The starting design is a 66-residue minibinder that lays two helices against an acylphosphatase from Katanobacteria.

Target sequence: MKCVKCIVSGKVQGVGFRWSVKHEADTLKIKGYAENLSDGSVEILACGDNGNIEKIMEWLNKGGPMFAKIGNVRLHEVSLDQMPDTFETR

Starting binder: DLLKYFLMYLQVKRYIKIVKQLIRQVKASGASDAPRKVRDLREALRNFRNQARELRRLMREAIAAA

Computed backbone of the complex, before any changes:
């Protein structure tokens, strides 16, 4: 079980990207959120099994959904005081 | 190109179908957070519908320019 936070840049706001991330996360039992940032990027918090975190990161690095244009994915591991129990778009 | 737009359109249409089904399921659940979940799903549905409309427009333009 680990948590990562990543910032995804590109054409990722207003195109259904946050929900596509939620759909993948729910399938992989990953908890956290996908949130639009003021600079046009999306912040993703993903907490789950190490193997499933690797799967969703691989999906993002391969371009995510076809209808988004991912430019860059920056990530780092985080430690949380409270673990999320759902994955939400916000 | 026309093929790329078509493939994107198909993926967007699939997500529209999934989101519509989820809205029905959440409404039927009677859960206390169902109104919030439906609101979020309807926002996603609007985004996907806008994408589908734009992709149809781009495909028509690509055909006309050929």
């Amino acid at each position: 079980m680990k948590c990562v936070k990543c910032i995804v840049s590109g054409k990722v706001q207003g195109v259904g990207f946050r929900w596509s991330v939620k759909h993948e996360a729910d399938t992989l039992k990953i908890k956290g959120y996908a949130e639009n940032l003021s600079d046009g990027s999306v912040e993703i918090l993903a907490c789950g099994d190490n193997g499933n975190i690797e799967k969703i990161m691989e999906w993002l690095n391969k371009g995510g959904p076809m209808f988004a244009k991912i430019g860059n994915v920056r990530l780092h591991e985080v430690s949380l005081d409270q673990m999320p129990d759902t994955f939400e778009t916000r | 190109d026309l093929l790329k737009y078509f493939l994107m359109y198909l993926q967007v249409k699939r997500y529209i179908k999934i989101v519509k089904q989820l809205i029905r399921q959440v409404k039927a659940s009677g859960a206390s957070d169902a109104p919030r979940k439906v609101r979020d799903l309807r926002e996603a549905l609007r985004n996907f519908r806008n994408q589908a409309r734009e992709l149809r427009r781009l495909m028509r333009e690509a055909i006309a320019a050929a």

The binder's first helix runs past target loop residues P65, M66 and F67 and on to W19, S20 and H23 in a target helix. Its second helix meets W19 and F67 as well, along with the G14–G16 loop, R18 and the strand residue E88. All structures here are models, and the binding effects are predictions from scoring them, not measurements. Each round tests a replacement on the baseline, meaning the best design up to that point.

The first round, R36→M, is predicted to be deleterious. In the baseline, R36 on the binder's second helix forms a salt bridge with target E88. Methionine is also long but has no charge to offer the carboxylate, and the variant cannot be placed on the target with confidence.

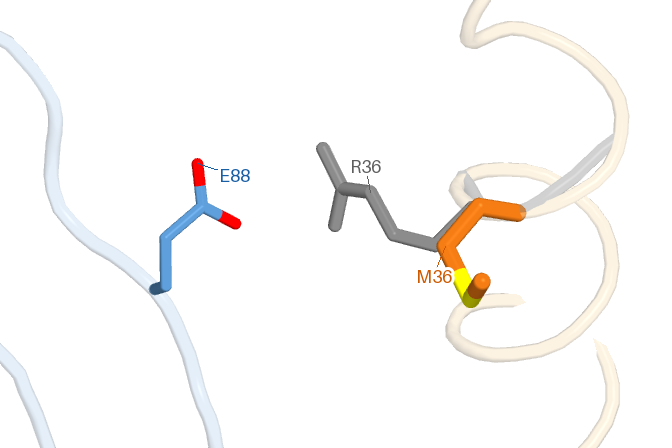
R36→M is overlaid on the earlier design's pose near target E88, with the old side chain gray, the new one orange and the target residue blue. Each close-up shows one of several predicted models, with close polar atoms joined by dashes; some don't hold up in repeat predictions, and the text doesn't count them.

E43→S, further along that helix, is predicted to be deleterious too. The glutamate pairs with target R18, whereas serine is short and neutral. No reliable pose emerges, so losing that salt bridge is a plausible cause but remains an inference.

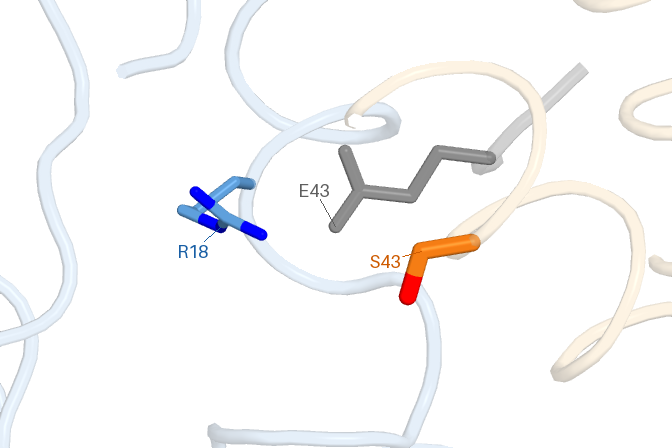
E43→S is shown with target R18.

For L7→K, the predicted effect is deleterious. L7, early in the first helix, rests against target M66. Lysine puts a charge beside that greasy side chain, which probably suits it poorly, though the modelled complex is too uncertain to confirm this.

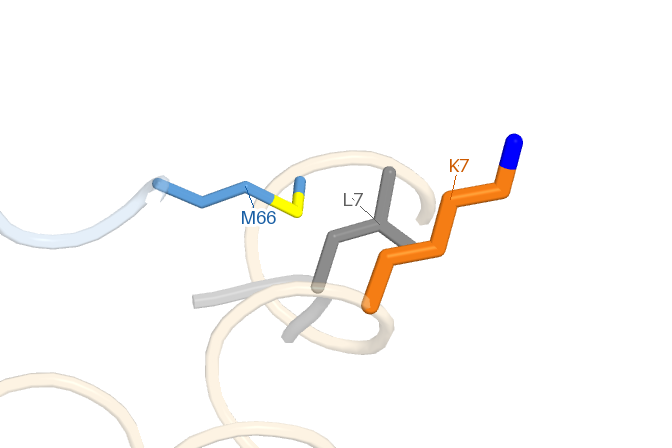
L7→K appears beside target M66.

Next comes F48→Q, which is predicted to be deleterious. From the second helix, the binder's phenyl ring touches target G16, W19 and F67, linking the target's loops with its helix. Glutamine substitutes a flexible polar group for that broad nonpolar face, and the binding mode becomes uncertain.

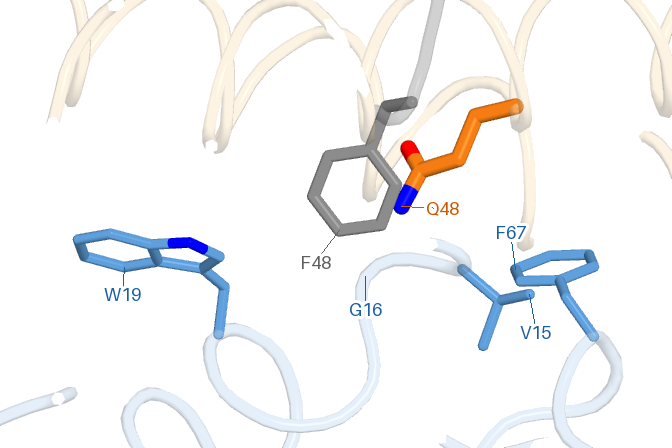
F48→Q is drawn with target V15, G16, W19 and F67.

Back at position 7, L7→T is predicted to be deleterious. This variant also lacks a dependable pose. Threonine is uncharged, so charge alone cannot explain both results here. More likely, neither threonine nor lysine supplies the hydrophobic surface that leucine presents to target M66.

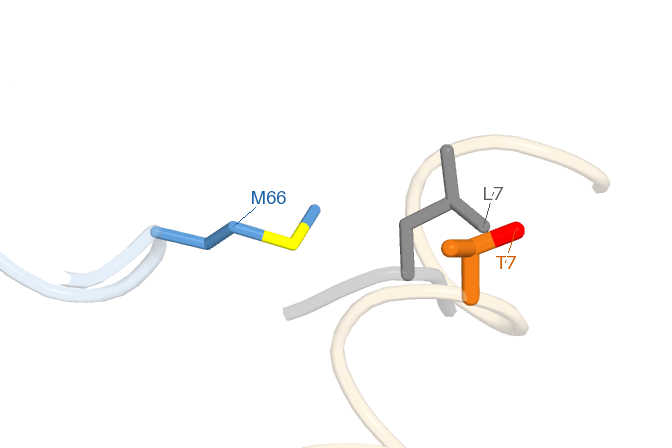
A close-up shows L7→T and target M66.

A44→M is likewise predicted to be deleterious. The alanine on the second helix lies against target W19. Methionine is still hydrophobic but considerably bigger, so crowding of the indole ring is a reasonable guess, with no trustworthy model to check it against.

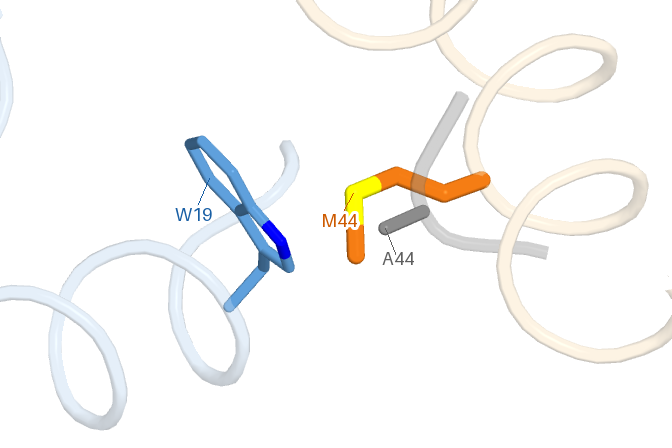
A44→M is pictured next to target W19.

With M8→D, the prediction is deleterious. The binder's M8 joins L7 in covering target M66. Aspartate shortens the side chain and brings a carboxylate that would be costly to shield from water there. The variant does not settle into a convincing position.

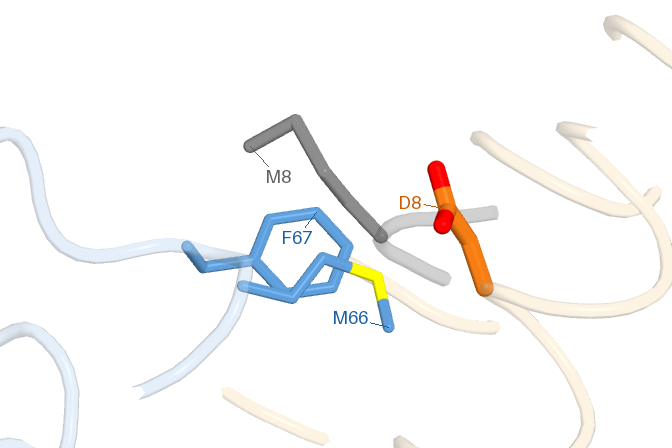
M8→D is shown with target M66 and F67.

F48→V is predicted to be deleterious as well. Valine stays nonpolar but is probably too small to span target G16, W19 and F67, and its branching is less favorable in a helix. The pose is again unresolved. Taken with the glutamine result, this suggests that the ring's size and shape matter.

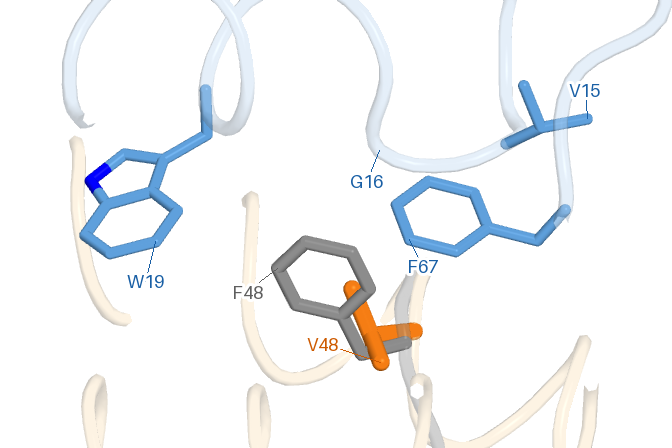
F48→V is overlaid on the earlier design's pose among target V15, G16, W19 and F67.

The following round tries R36→T, with a deleterious predicted effect. Threonine can form hydrogen bonds but cannot reproduce the salt bridge to target E88, and its placement is as doubtful as methionine's. Both remove a positive charge, which may also offset the repulsion between binder D40 and E88.

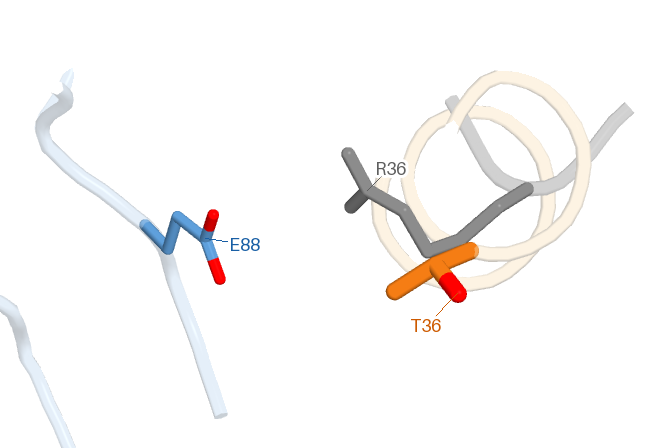
R36→T appears with target E88.

N47→E is predicted to be strongly beneficial. The asparagine, on the second helix, only touches target G14. Glutamate keeps that contact while adding a hydrogen bond to the G16 backbone and a salt bridge with R18. A carboxylate is well suited to a backbone NH with an arginine nearby, which likely accounts for the gain. E47 goes into the baseline.

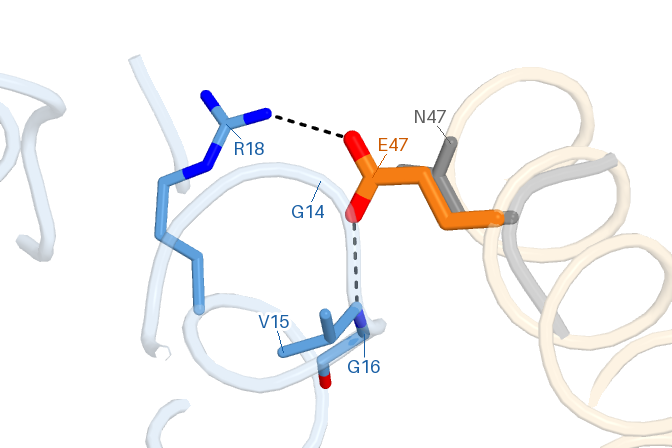
N47→E is drawn with target G14, V15, G16 and R18.

On that baseline, E47→T is predicted to be strongly deleterious. Threonine touches target V15 but gives up the glutamate's interactions with G14, G16 and R18. The effects spread: binder E43 loses its own bridge to R18, and Q51 shifts its backbone hydrogen bond from target F67 to V15. Binder D40 is no longer close to E88, but any relief is evidently outweighed. Like asparagine, threonine seems to lack the reach and charge this spot favors, so E47 stays.

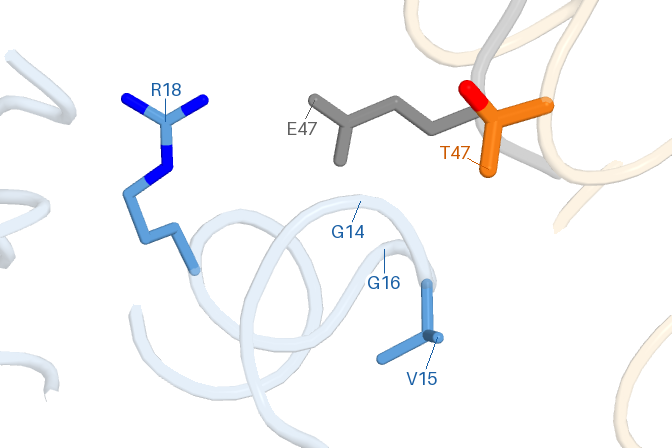
E47→T is shown against target G14, V15, G16 and R18.

A turn further along the helix, Q51→N is predicted to be beneficial. Glutamine touches target V15 and hydrogen-bonds to the F67 backbone. The shorter asparagine keeps the V15 contact and bonds to that residue's backbone instead. It may fit this loop better alongside E47, although the contacts alone do not show why the exchange helps. The baseline now carries N47→E + Q51→N.

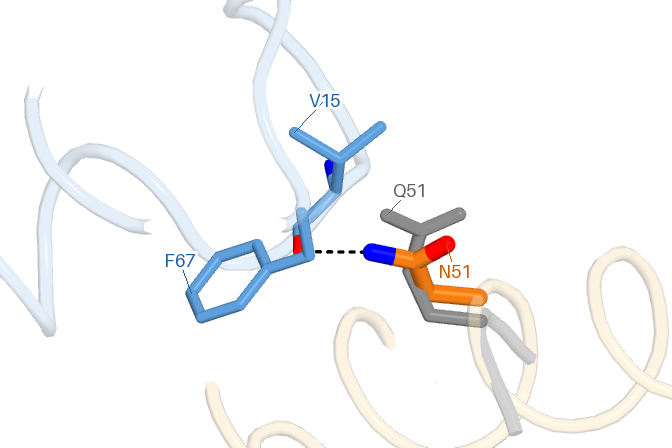
Q51→N is pictured with target V15 and F67.

I18→L, in the first helix, is predicted to be neutral. Leucine preserves isoleucine's contact with target W19 and also reaches H23. The two side chains are alike in size and hydrophobicity, and the added contact brings no clear gain, so I18 is retained.

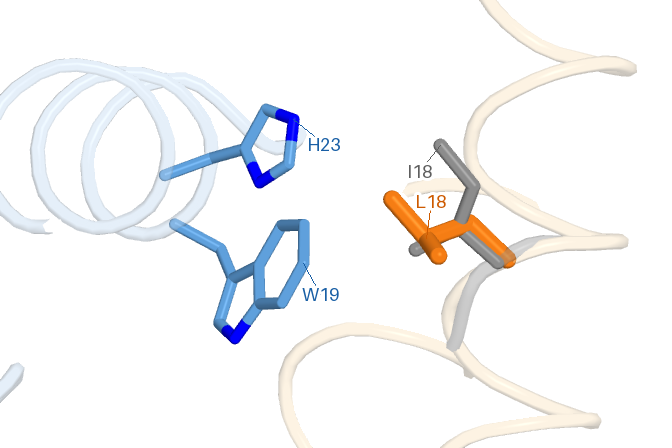
I18→L sits beside target W19 and H23.

The prediction for R56→E is also neutral. Neither side chain makes a consistent contact with the target from this part of the second helix, which probably explains why even a charge reversal is tolerated. The baseline keeps R56.

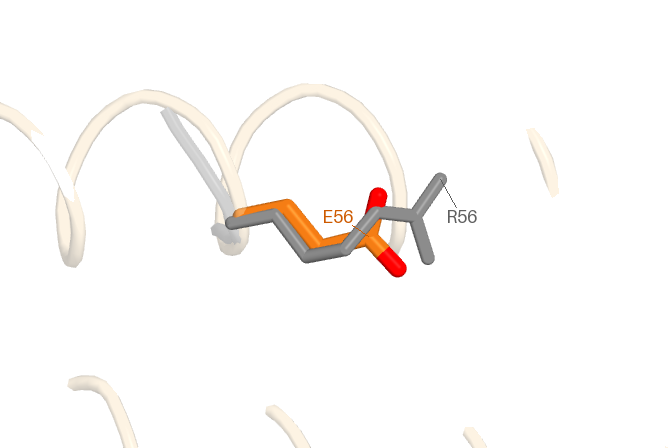
R56→E is shown alone, with no target residue near enough to draw.

L22→Q is predicted to be neutral. Leucine leans on target W19 from the first helix, and glutamine holds that contact while adding a hydrogen bond to it. Binder E47 also picks up target V15. However, binder Y15 loses S20 and H23, and binder L41 loses W19. The gains and losses may simply cancel, and L22 remains.

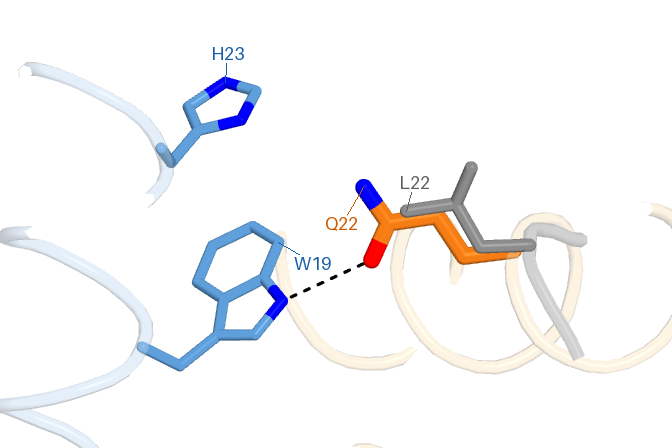
L22→Q is drawn with target W19 and H23.

F48→R is predicted to be strongly deleterious. Arginine has bulk, but it brings a charge to the site where the phenyl ring meets target G16, W19 and F67. Even with E47 and N51 present, no credible pose is found. As with glutamine and valine, the likely problem is the loss of a large, flat, nonpolar surface.

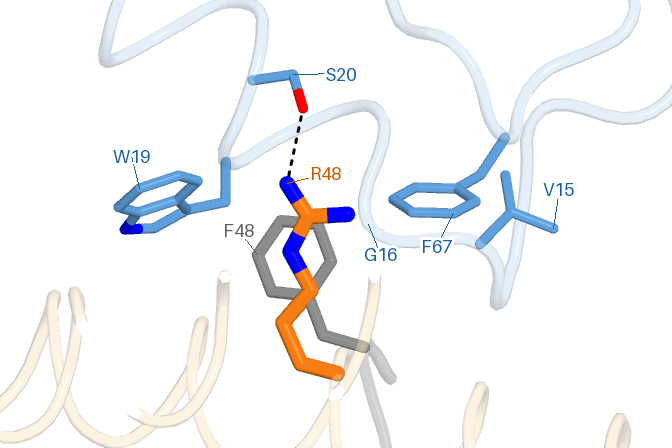
F48→R appears among target V15, G16, W19, S20 and F67.

The best design overall is N47→E + Q51→N. It is predicted to bind far better than the starting design, and its interface is modelled with confidence.

Final binder: DLLKYFLMYLQVKRYIKIVKQLIRQVKASGASDAPRKVRDLREALREFRNNARELRRLMREAIAAA

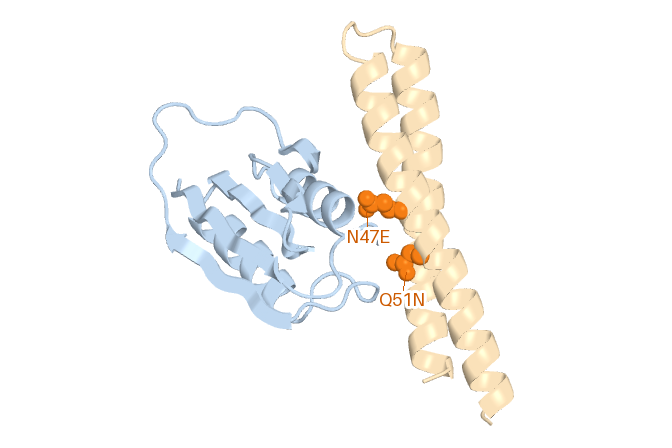
The final complex shows the target in pale blue and the binder in pale orange, with the side chains changed from the start as orange spheres.

For this target, the predictions favor a hydrophobic center with well-matched polar groups beside it. Binder F48 is best kept as an aromatic ring against target G16, W19 and F67, with a small residue at 44 next to W19 and sizeable nonpolar side chains at 7 and 8 over M66. Binder Q11, V12, Y15, V19 and L41 also line this surface, though none was varied.

On the polar side, the models prefer glutamate at 47 for the target's G16 backbone and R18, glutamate at 43 for R18, arginine at 36 for E88, and asparagine at 51 for the V15 backbone. There is more latitude at 18, which accepts leucine, at 22, which accepts glutamine, and at 56, away from the interface. The predictions argue against shrinking or adding polarity at 7, 8 and 48, adding bulk at 44, and removing the charges at 36, 43 and 47.